# A nanobody against a Pontibacillus DUF4937 protein

The target is a DUF4937 domain-containing protein from Pontibacillus.

Target sequence: MILKRIKCHVPVNLKESFQEAQTYWSDLSEMDGFSGQFGGWDSSDLETAYIFSFWEDLSSYQKFMRNMHDRFVQNNGQERTYDGIWVTLYHRESPLVIPPFAQLETCSISHKSDLESRYVFSSINNKSHTISLAFDTTPISGEVSIQLEKSWNVERL

Starting nanobody, numbered sequentially along the chain: QVQLVESGGGLVQAGGSLRLSCAASGFTFSDSLMWWYRQAPGKEREWVAAIGGDADLKWYADSVKGRFTISRDNAKNTVYLQMNSLKPEDTAVYYCNVFVYRSRGGYQDYWGQGTQVTVSA

A model of the two together, with the target as the first chain:
């Protein structure tokens, strides 16, 4: 399973445009190997957005990036809605069952490898670097807590 | 400025071997997922192999598993494709590829000029 973590810096004057552009990804639900997408705002930094996109395997992710991604971004003007973007790919050998996104309110991010978390992935660029996601928990000091935006949800069909 | 330069293509008989190289510059190579693609005449470009910035993480298309090996040398900013047990259907132009996200908004897909591989029956 591939996790794409997208971090964007969104100036206050672009937040409305970013919010709107992020609602135009619903056609992802029809892409082969797509497993879900959600995101929201960092609760402690309201100019930082996070998006998490899940793919069954690398080949499905790359087929999307090659064939469709530019069409979505160009059609919604996504590139004009932020002034910084950082993308990291993570992987996991075992598939995960993620709860229905409509039931989720918050997502906590940690990079500590010793946390007991249900949703742990390793960086494709450095296997010693991990990301762990926890939903609807009280964040630990130093963790990023994301307030999830339900209008950004894209479920697998 | 991102540059990708492929080399090592040529003519080889079926069952033979070739090693392709891709010299990369203009981006942080060790943090980048590197790809090999190929395109046969009149066909769509297809991915062949990928390697994470951590050289232990490798992926292969089903058509090349067990025959091709992707590797990288981060000190030389170079990715390799070792092609063994070559078949006539492996005949294609082989491309090195990287996908780069820029911190100032947007992304860009970079390709080399390609290297021709021809496998004779």
């Amino acid at each position: 399973m591939i996790l794409k973590r997208i971090k964007c810096h969104v100036p206050v004057n672009l937040k409305e445009s970013f919010q709107e552009a992020q609602t135009y990804w619903s056609d992802l639900s029809e892409m082969d190997g797509f497993s879900g997408q959600f995101g929201g705002w960092d609760s402690s930094d309201l100019e930082t957005a996070y998006i998490f996109s899940f793919w069954e395997d690398l080949s499905s992710y790359q087929k999307f990036m090659r064939n469709m991604h530019d069409r979505f971004v160009q059609n919604n003007g996504q590139e004009r809605t932020y002034d910084g973007i950082w993308v990291t790919l993570y992987h996991r050998e075992s598939p995960l069952v993620i709860p229905p996104f409509a039931q989720l309110e918050t997502c906590s991010i940690s990079h500590k490898s010793d946390l007991e978390s249900r949703y742990v992935f390793s960086s494709i660029n450095n296997k010693s670097h991990t990301i762990s996601l926890a939903f609807d928990t009280t964040p630990i000091s130093g963790e990023v807590s994301i307030q999830l935006e339900k209008s950004w949800n894209v479920e697998r069909l | 400025q991102v540059q990708l330069v492929e080399s090592g293509g040529g003519l080889v008989q079926a069952g033979g071997s070739l090693r392709l190289s891709c010299a990369a510059s203009g981006f942080t190579f060790s943090d980048s997922l590197m790809w090999w693609y190929r395109q046969a005449p009149g066909k769509e470009r297809e991915w062949v192999a990928a390697i994470g910035g951590d050289a232990d993480l490798k992926w292969y298309a089903d058509s090349v598993k067990g025959r091709f090996t992707i590797s990288r040398d981060n000190a030389k900013n170079t990715v390799y494709l070792q092609m063994n047990s070559l078949k006539p259907e492996d005949t294609a132009v082989y491309y090195c590829n990287v996908f780069v996200y820029r911190s100032r908004g947007g992304y860009q897909d970079y390709w080399g000029q390609g290297t021709q591989v021809t496998v004779s029956a």

All structures and binding outcomes here are computational estimates, and none has been measured.

## CDR1 and CDR3 at the target's loops

The first mutant changes S to N at position 32, in the binder's CDR1, where serine only grazes target N125. It is expected to be a much stronger binder and becomes the working design. Asparagine makes no closer contact, but neighbouring L33 now meets target L58 and forms a backbone hydrogen bond to target N125. The benefit may come indirectly, through the loop's shape.

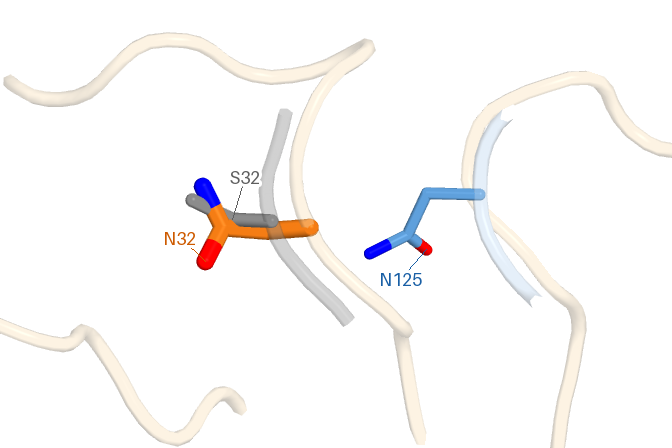
S to N at position 32 beside target N125, with the old side chain gray, the new one orange and the target blue. Each close-up shows one of several predicted models, with close polar atoms joined by dashes; the description keeps to bonds found in a majority of the models.

Next comes R to Y at position 104, a CDR3 residue resting against target D83. The mutation is predicted to be tolerated, without gain, and is not kept. Tyrosine only brushes target E79, Y82 and I85, so the arginine's contact seems dispensable.

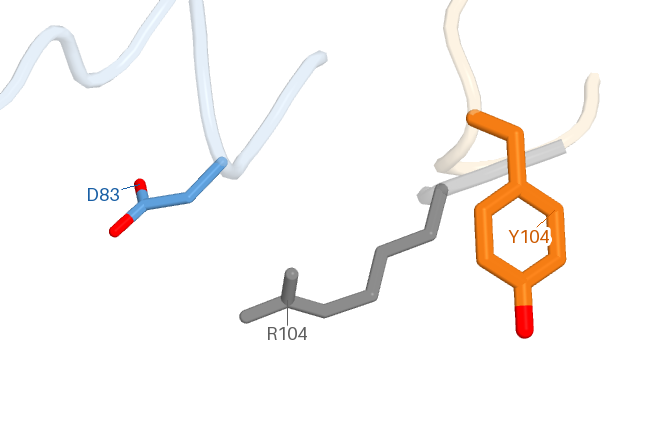
R to Y at position 104, with target D83.

Binder L33 lies against target L58 and I124, and its backbone bonds to target N125. Changing L to F at position 33 gives a mutant that badly underperforms in silico. It has no reliable pose, possibly because the ring is too bulky for this hydrophobic spot.

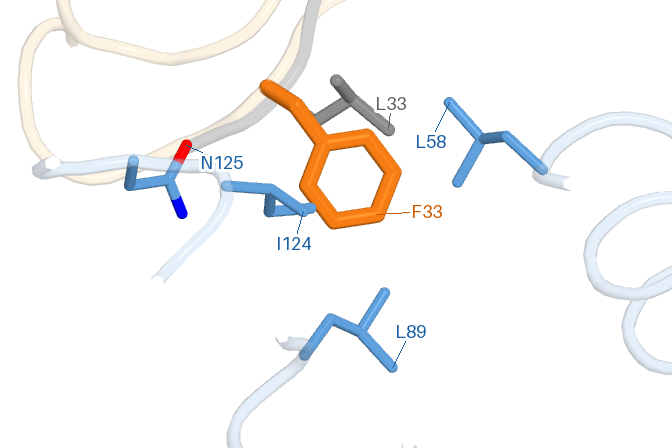
L to F at position 33, with target L58, L89, I124 and N125.

## Around target N125

In CDR2, the next mutation is D to N at position 54. The aspartate sits against target N125 and N126 and hydrogen-bonds to the backbones of N125 and K127. This mutant is expected to be a far weaker binder. The bond to K127 disappears, as does binder D56's salt bridge to that lysine. A carboxylate accepts hydrogen bonds better than an amide and may hold this arrangement together.

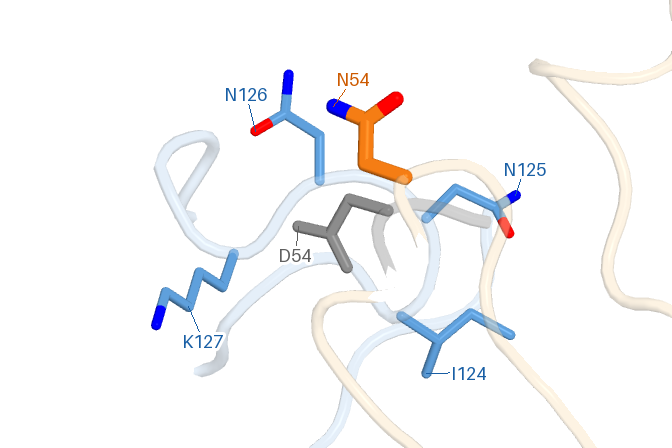
D to N at position 54, with target I124 through K127.

Back in CDR1, D31 bonds to target N125 through its backbone. Replacing it, D to F at position 31, is predicted to be severely damaging. The model finds no dependable pose, which a backbone contact alone does not explain.

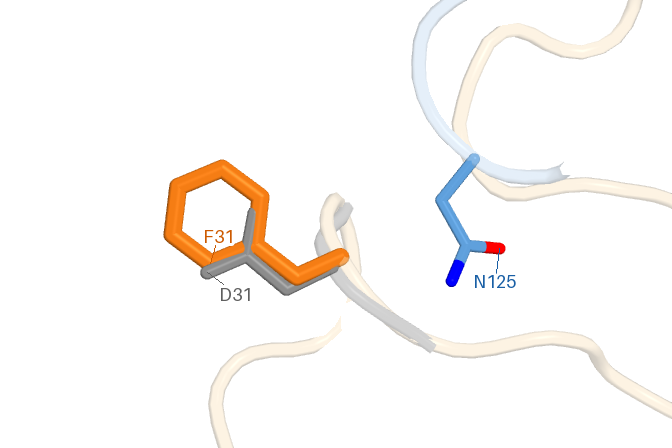
D to F at position 31, overlaid on the working design's pose near target N125.

## CDR3 and the target's charged residues

The following mutant changes G to R at position 106, where glycine makes no consistent target contact. It outperforms the working design in silico and replaces it. Arginine lies against target D70 and forms a salt bridge with target E79, while binder R104 gains contacts with target E79 and Y82. A long, positive side chain probably suits this acidic patch.

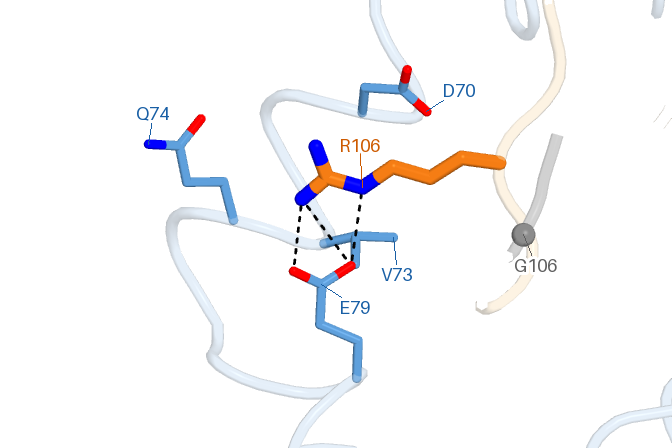
G to R at position 106, with target D70, V73, Q74 and E79.

Three mutations then arrive together: D to N at position 54, N to Q at position 97 and D to E at position 109. Binder D54 grips the target's N125 loop, while N97 hydrogen-bonds to target R66 and D109 forms a salt bridge with it. The combination is expected to be a weaker binder. E109 preserves its bridge, Q97 switches to target Q62, and binder D56 again loses its bridge to target K127. Position 54 is a plausible culprit given its earlier result, though the others may contribute.

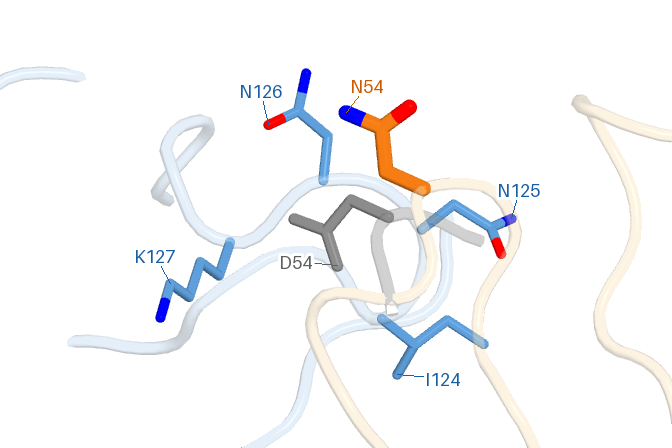
D to N at position 54 in the triple mutant, with target I124 through K127.

Binder Y101 now makes only glancing contact with target I85. With Y to L at position 101, predicted binding is about the same, and the working design stands. Leucine settles against target V87, a reasonable hydrophobic match that brings no clear advantage.

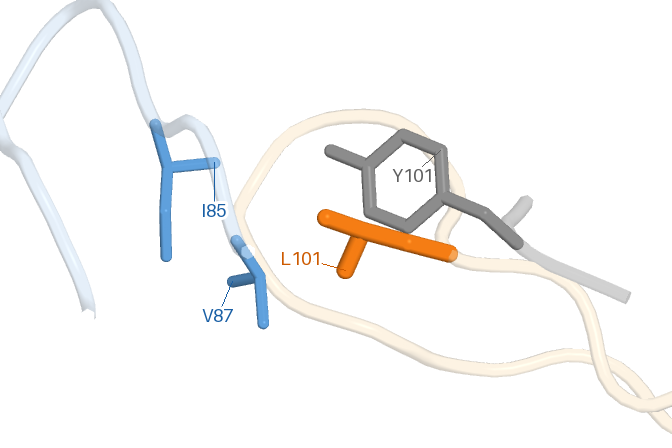
Y to L at position 101, with target I85 and V87.

## CDR1 and CDR2 beside the target's I124 loop

The next mutant makes the change D to N at position 31, whose backbone bonds to target N125. It underperforms sharply in silico and yields no trustworthy pose. Asparagine is nearly the same size as aspartate, so bulk cannot explain both substitutions here. The negative charge may matter, although the contacts do not show how.

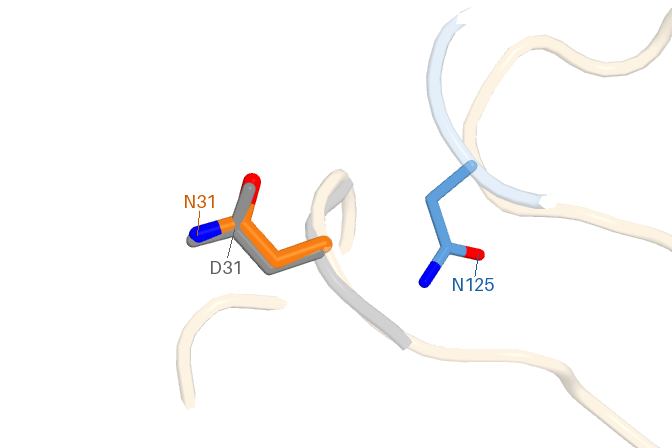
D to N at position 31, overlaid on the working design's pose near target N125.

Another mutant combines D to V at position 31, D to N at position 56 and L to P at position 57. The original residues bond to target N125, form the salt bridge with target K127, and lie against target H91 and I124, respectively. The set is predicted to be highly damaging, and no convincing pose emerges. Losing D31 might suffice, but removing a second charge and constraining CDR2 with proline could also hurt.

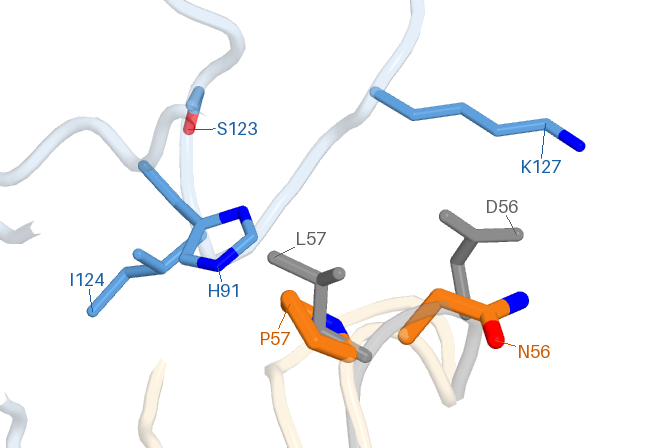
L to P at position 57 and D to N at position 56, overlaid on the working design's pose with target H91, S123, I124 and K127.

Next are S to T at position 30, L to R at position 57 and R to S at position 106. Binder S30 skims target N125, L57 covers target H91 and I124, and R106 engages target D70 and E79. This mutant is expected to be a weaker binder. R57 gains a hydrogen bond to target H91 and a salt bridge with target E93 but leaves I124. S106 has no lasting contact, and T30 changes little. The new polar contacts apparently fail to offset the losses.

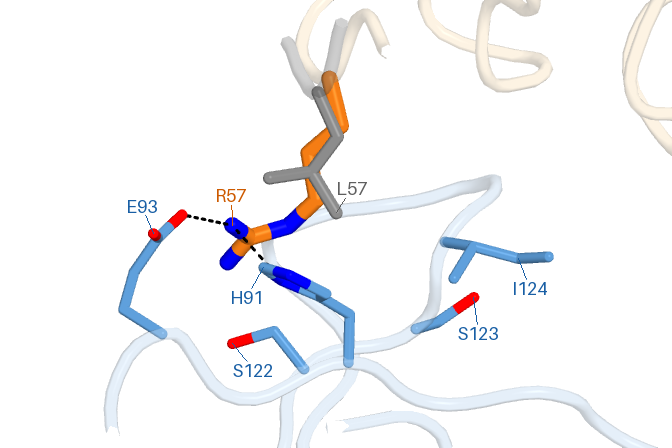
L to R at position 57, with target H91, E93, S122, S123 and I124.

In CDR2, G52 lightly touches target I124 and N125. The mutation G to S at position 52 is predicted to be tolerated, with no real improvement, and is left behind. Serine makes the same faint contacts, suggesting room for a small side chain but little for it to do.

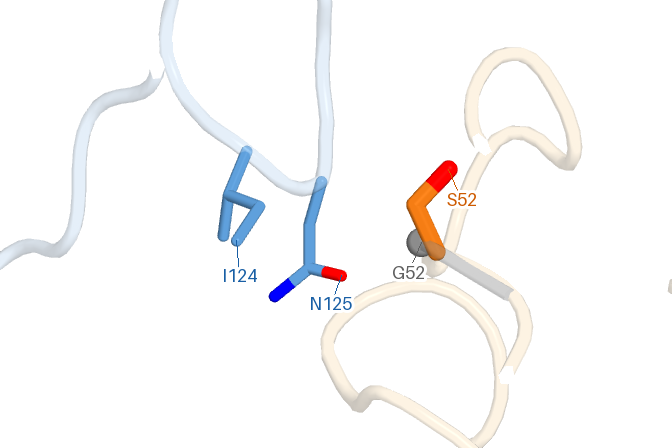
G to S at position 52, with target I124 and N125.

## The target's helical face and its edges

The next combination is F to Y at position 99, G to H at position 105 and D to E at position 109. Binder F99 presses against target Q62, M65 and R66, G105 grazes target H69, Y82 and I85, and D109 pairs with target R66. A much weaker binder is expected. H105 reaches target I85, but Y99 and E109 retain only marginal contacts, and binder Y37 and N97 lose their hydrogen bonds to R66. Disruption around that arginine is a likely cause, though no single mutation can be blamed.

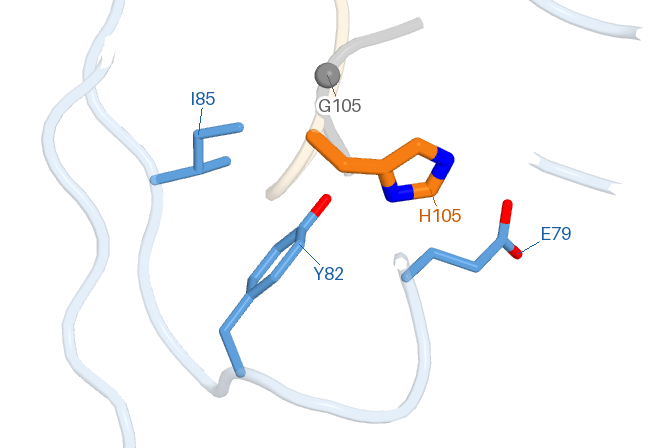
G to H at position 105, with target E79, Y82 and I85.

Binder W35 spans target L58 and Q62. The mutant with W to M at position 35 underperforms in silico. Methionine keeps Q62 but misses L58, and binder F99 also loses Q62. The broad tryptophan ring probably fills this space better than a slender chain.

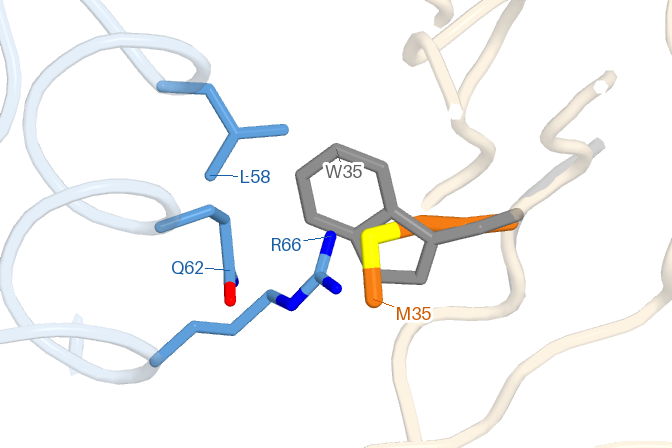
W to M at position 35, with target L58, Q62 and R66.

## From the target's I124 loop to L58 and V87

Binder D54, which bonds to the backbones of target N125 and K127, changes next: D to T at position 54. This is predicted to be very damaging. Threonine adds a hydrogen bond to N125, yet loses the one to K127, and binder D56's salt bridge goes too. The same losses occur with asparagine, strengthening the case for a carboxylate here.

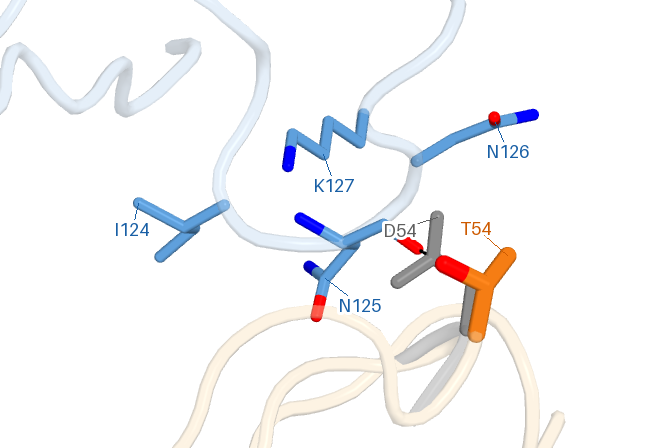
D to T at position 54, with target I124 through K127.

The following mutant carries L to I at position 33, V to L at position 100 and Y to L at position 101. Binder L33 touches target L58 and I124, V100 has no stable target contact, and Y101 just reaches target I85. Together they are predicted to be advantageous, and all three enter the working design. I33 gives up L58, keeps I124 and restores the backbone bond to target N125, which was lost when R106 arrived. L101 meets target V87, while L100 stays off the target. The position 101 mutation was neutral alone, so the gain presumably involves one or both of the others.

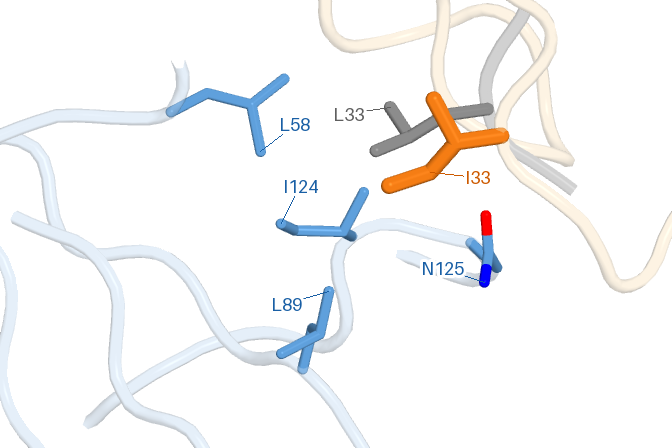
L to I at position 33, with target L58, L89, I124 and N125.

Then come W to L at position 35, A to I at position 50 and R to F at position 104. Binder W35 rests on target L58 and Q62, A50 grazes L58, and the R104 backbone bonds to target Y82. This mutant underperforms by a wide margin in silico. F104 keeps the backbone bond and I50 reaches L58, but L35 retains only Q62. As with methionine, losing the tryptophan may be costly, although its share cannot be separated here.

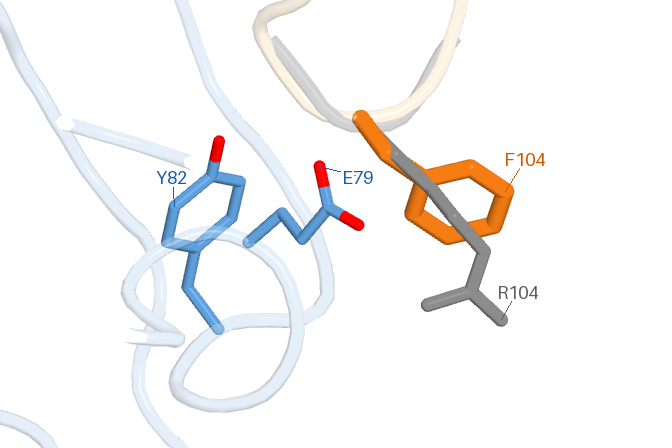
R to F at position 104, with target E79 and Y82.

## The whole interface

The best design carries N32, I33, L100, L101 and R106, and is expected to be a far stronger binder than the starting nanobody.

Final sequence: QVQLVESGGGLVQAGGSLRLSCAASGFTFSDNIMWWYRQAPGKEREWVAAIGGDADLKWYADSVKGRFTISRDNAKNTVYLQMNSLKPEDTAVYYCNVFLLRSRGRYQDYWGQGTQVTVSA

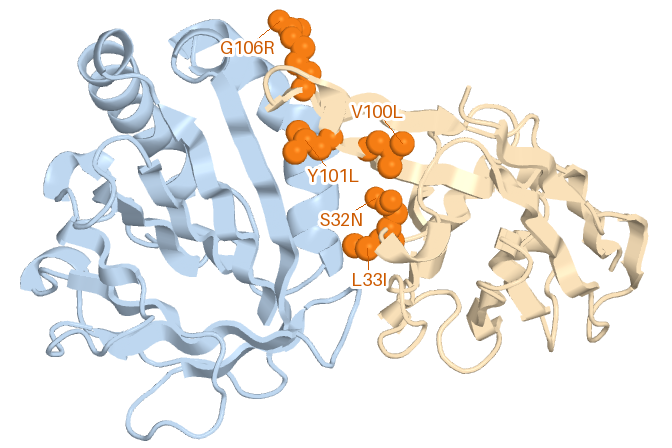
The final complex, with the target pale blue, the binder pale orange and side chains that differ from the start as orange spheres.

At the target's I124 to K127 loop, the predictions favor aspartate at binder positions 31 and 54, asparagine at 32, and an intact salt bridge from binder D56 to target K127. Target I124 is covered by binder I33, L57 and W59, with position 33 suiting a branched aliphatic side chain.

On the helical face, they favor binder W35 against target L58 and Q62, and designs that keep binder Y37, N97, F99 and D109 around target R66. Arginine at binder position 106 supplies a positive partner for target E79. Binder positions 52, 101 and 104 appear more permissive.

The predictions argue against neutral replacements for binder D31 or D54, an aromatic ring at 33, a smaller side chain at 35, and combinations that loosen the hold on target R66.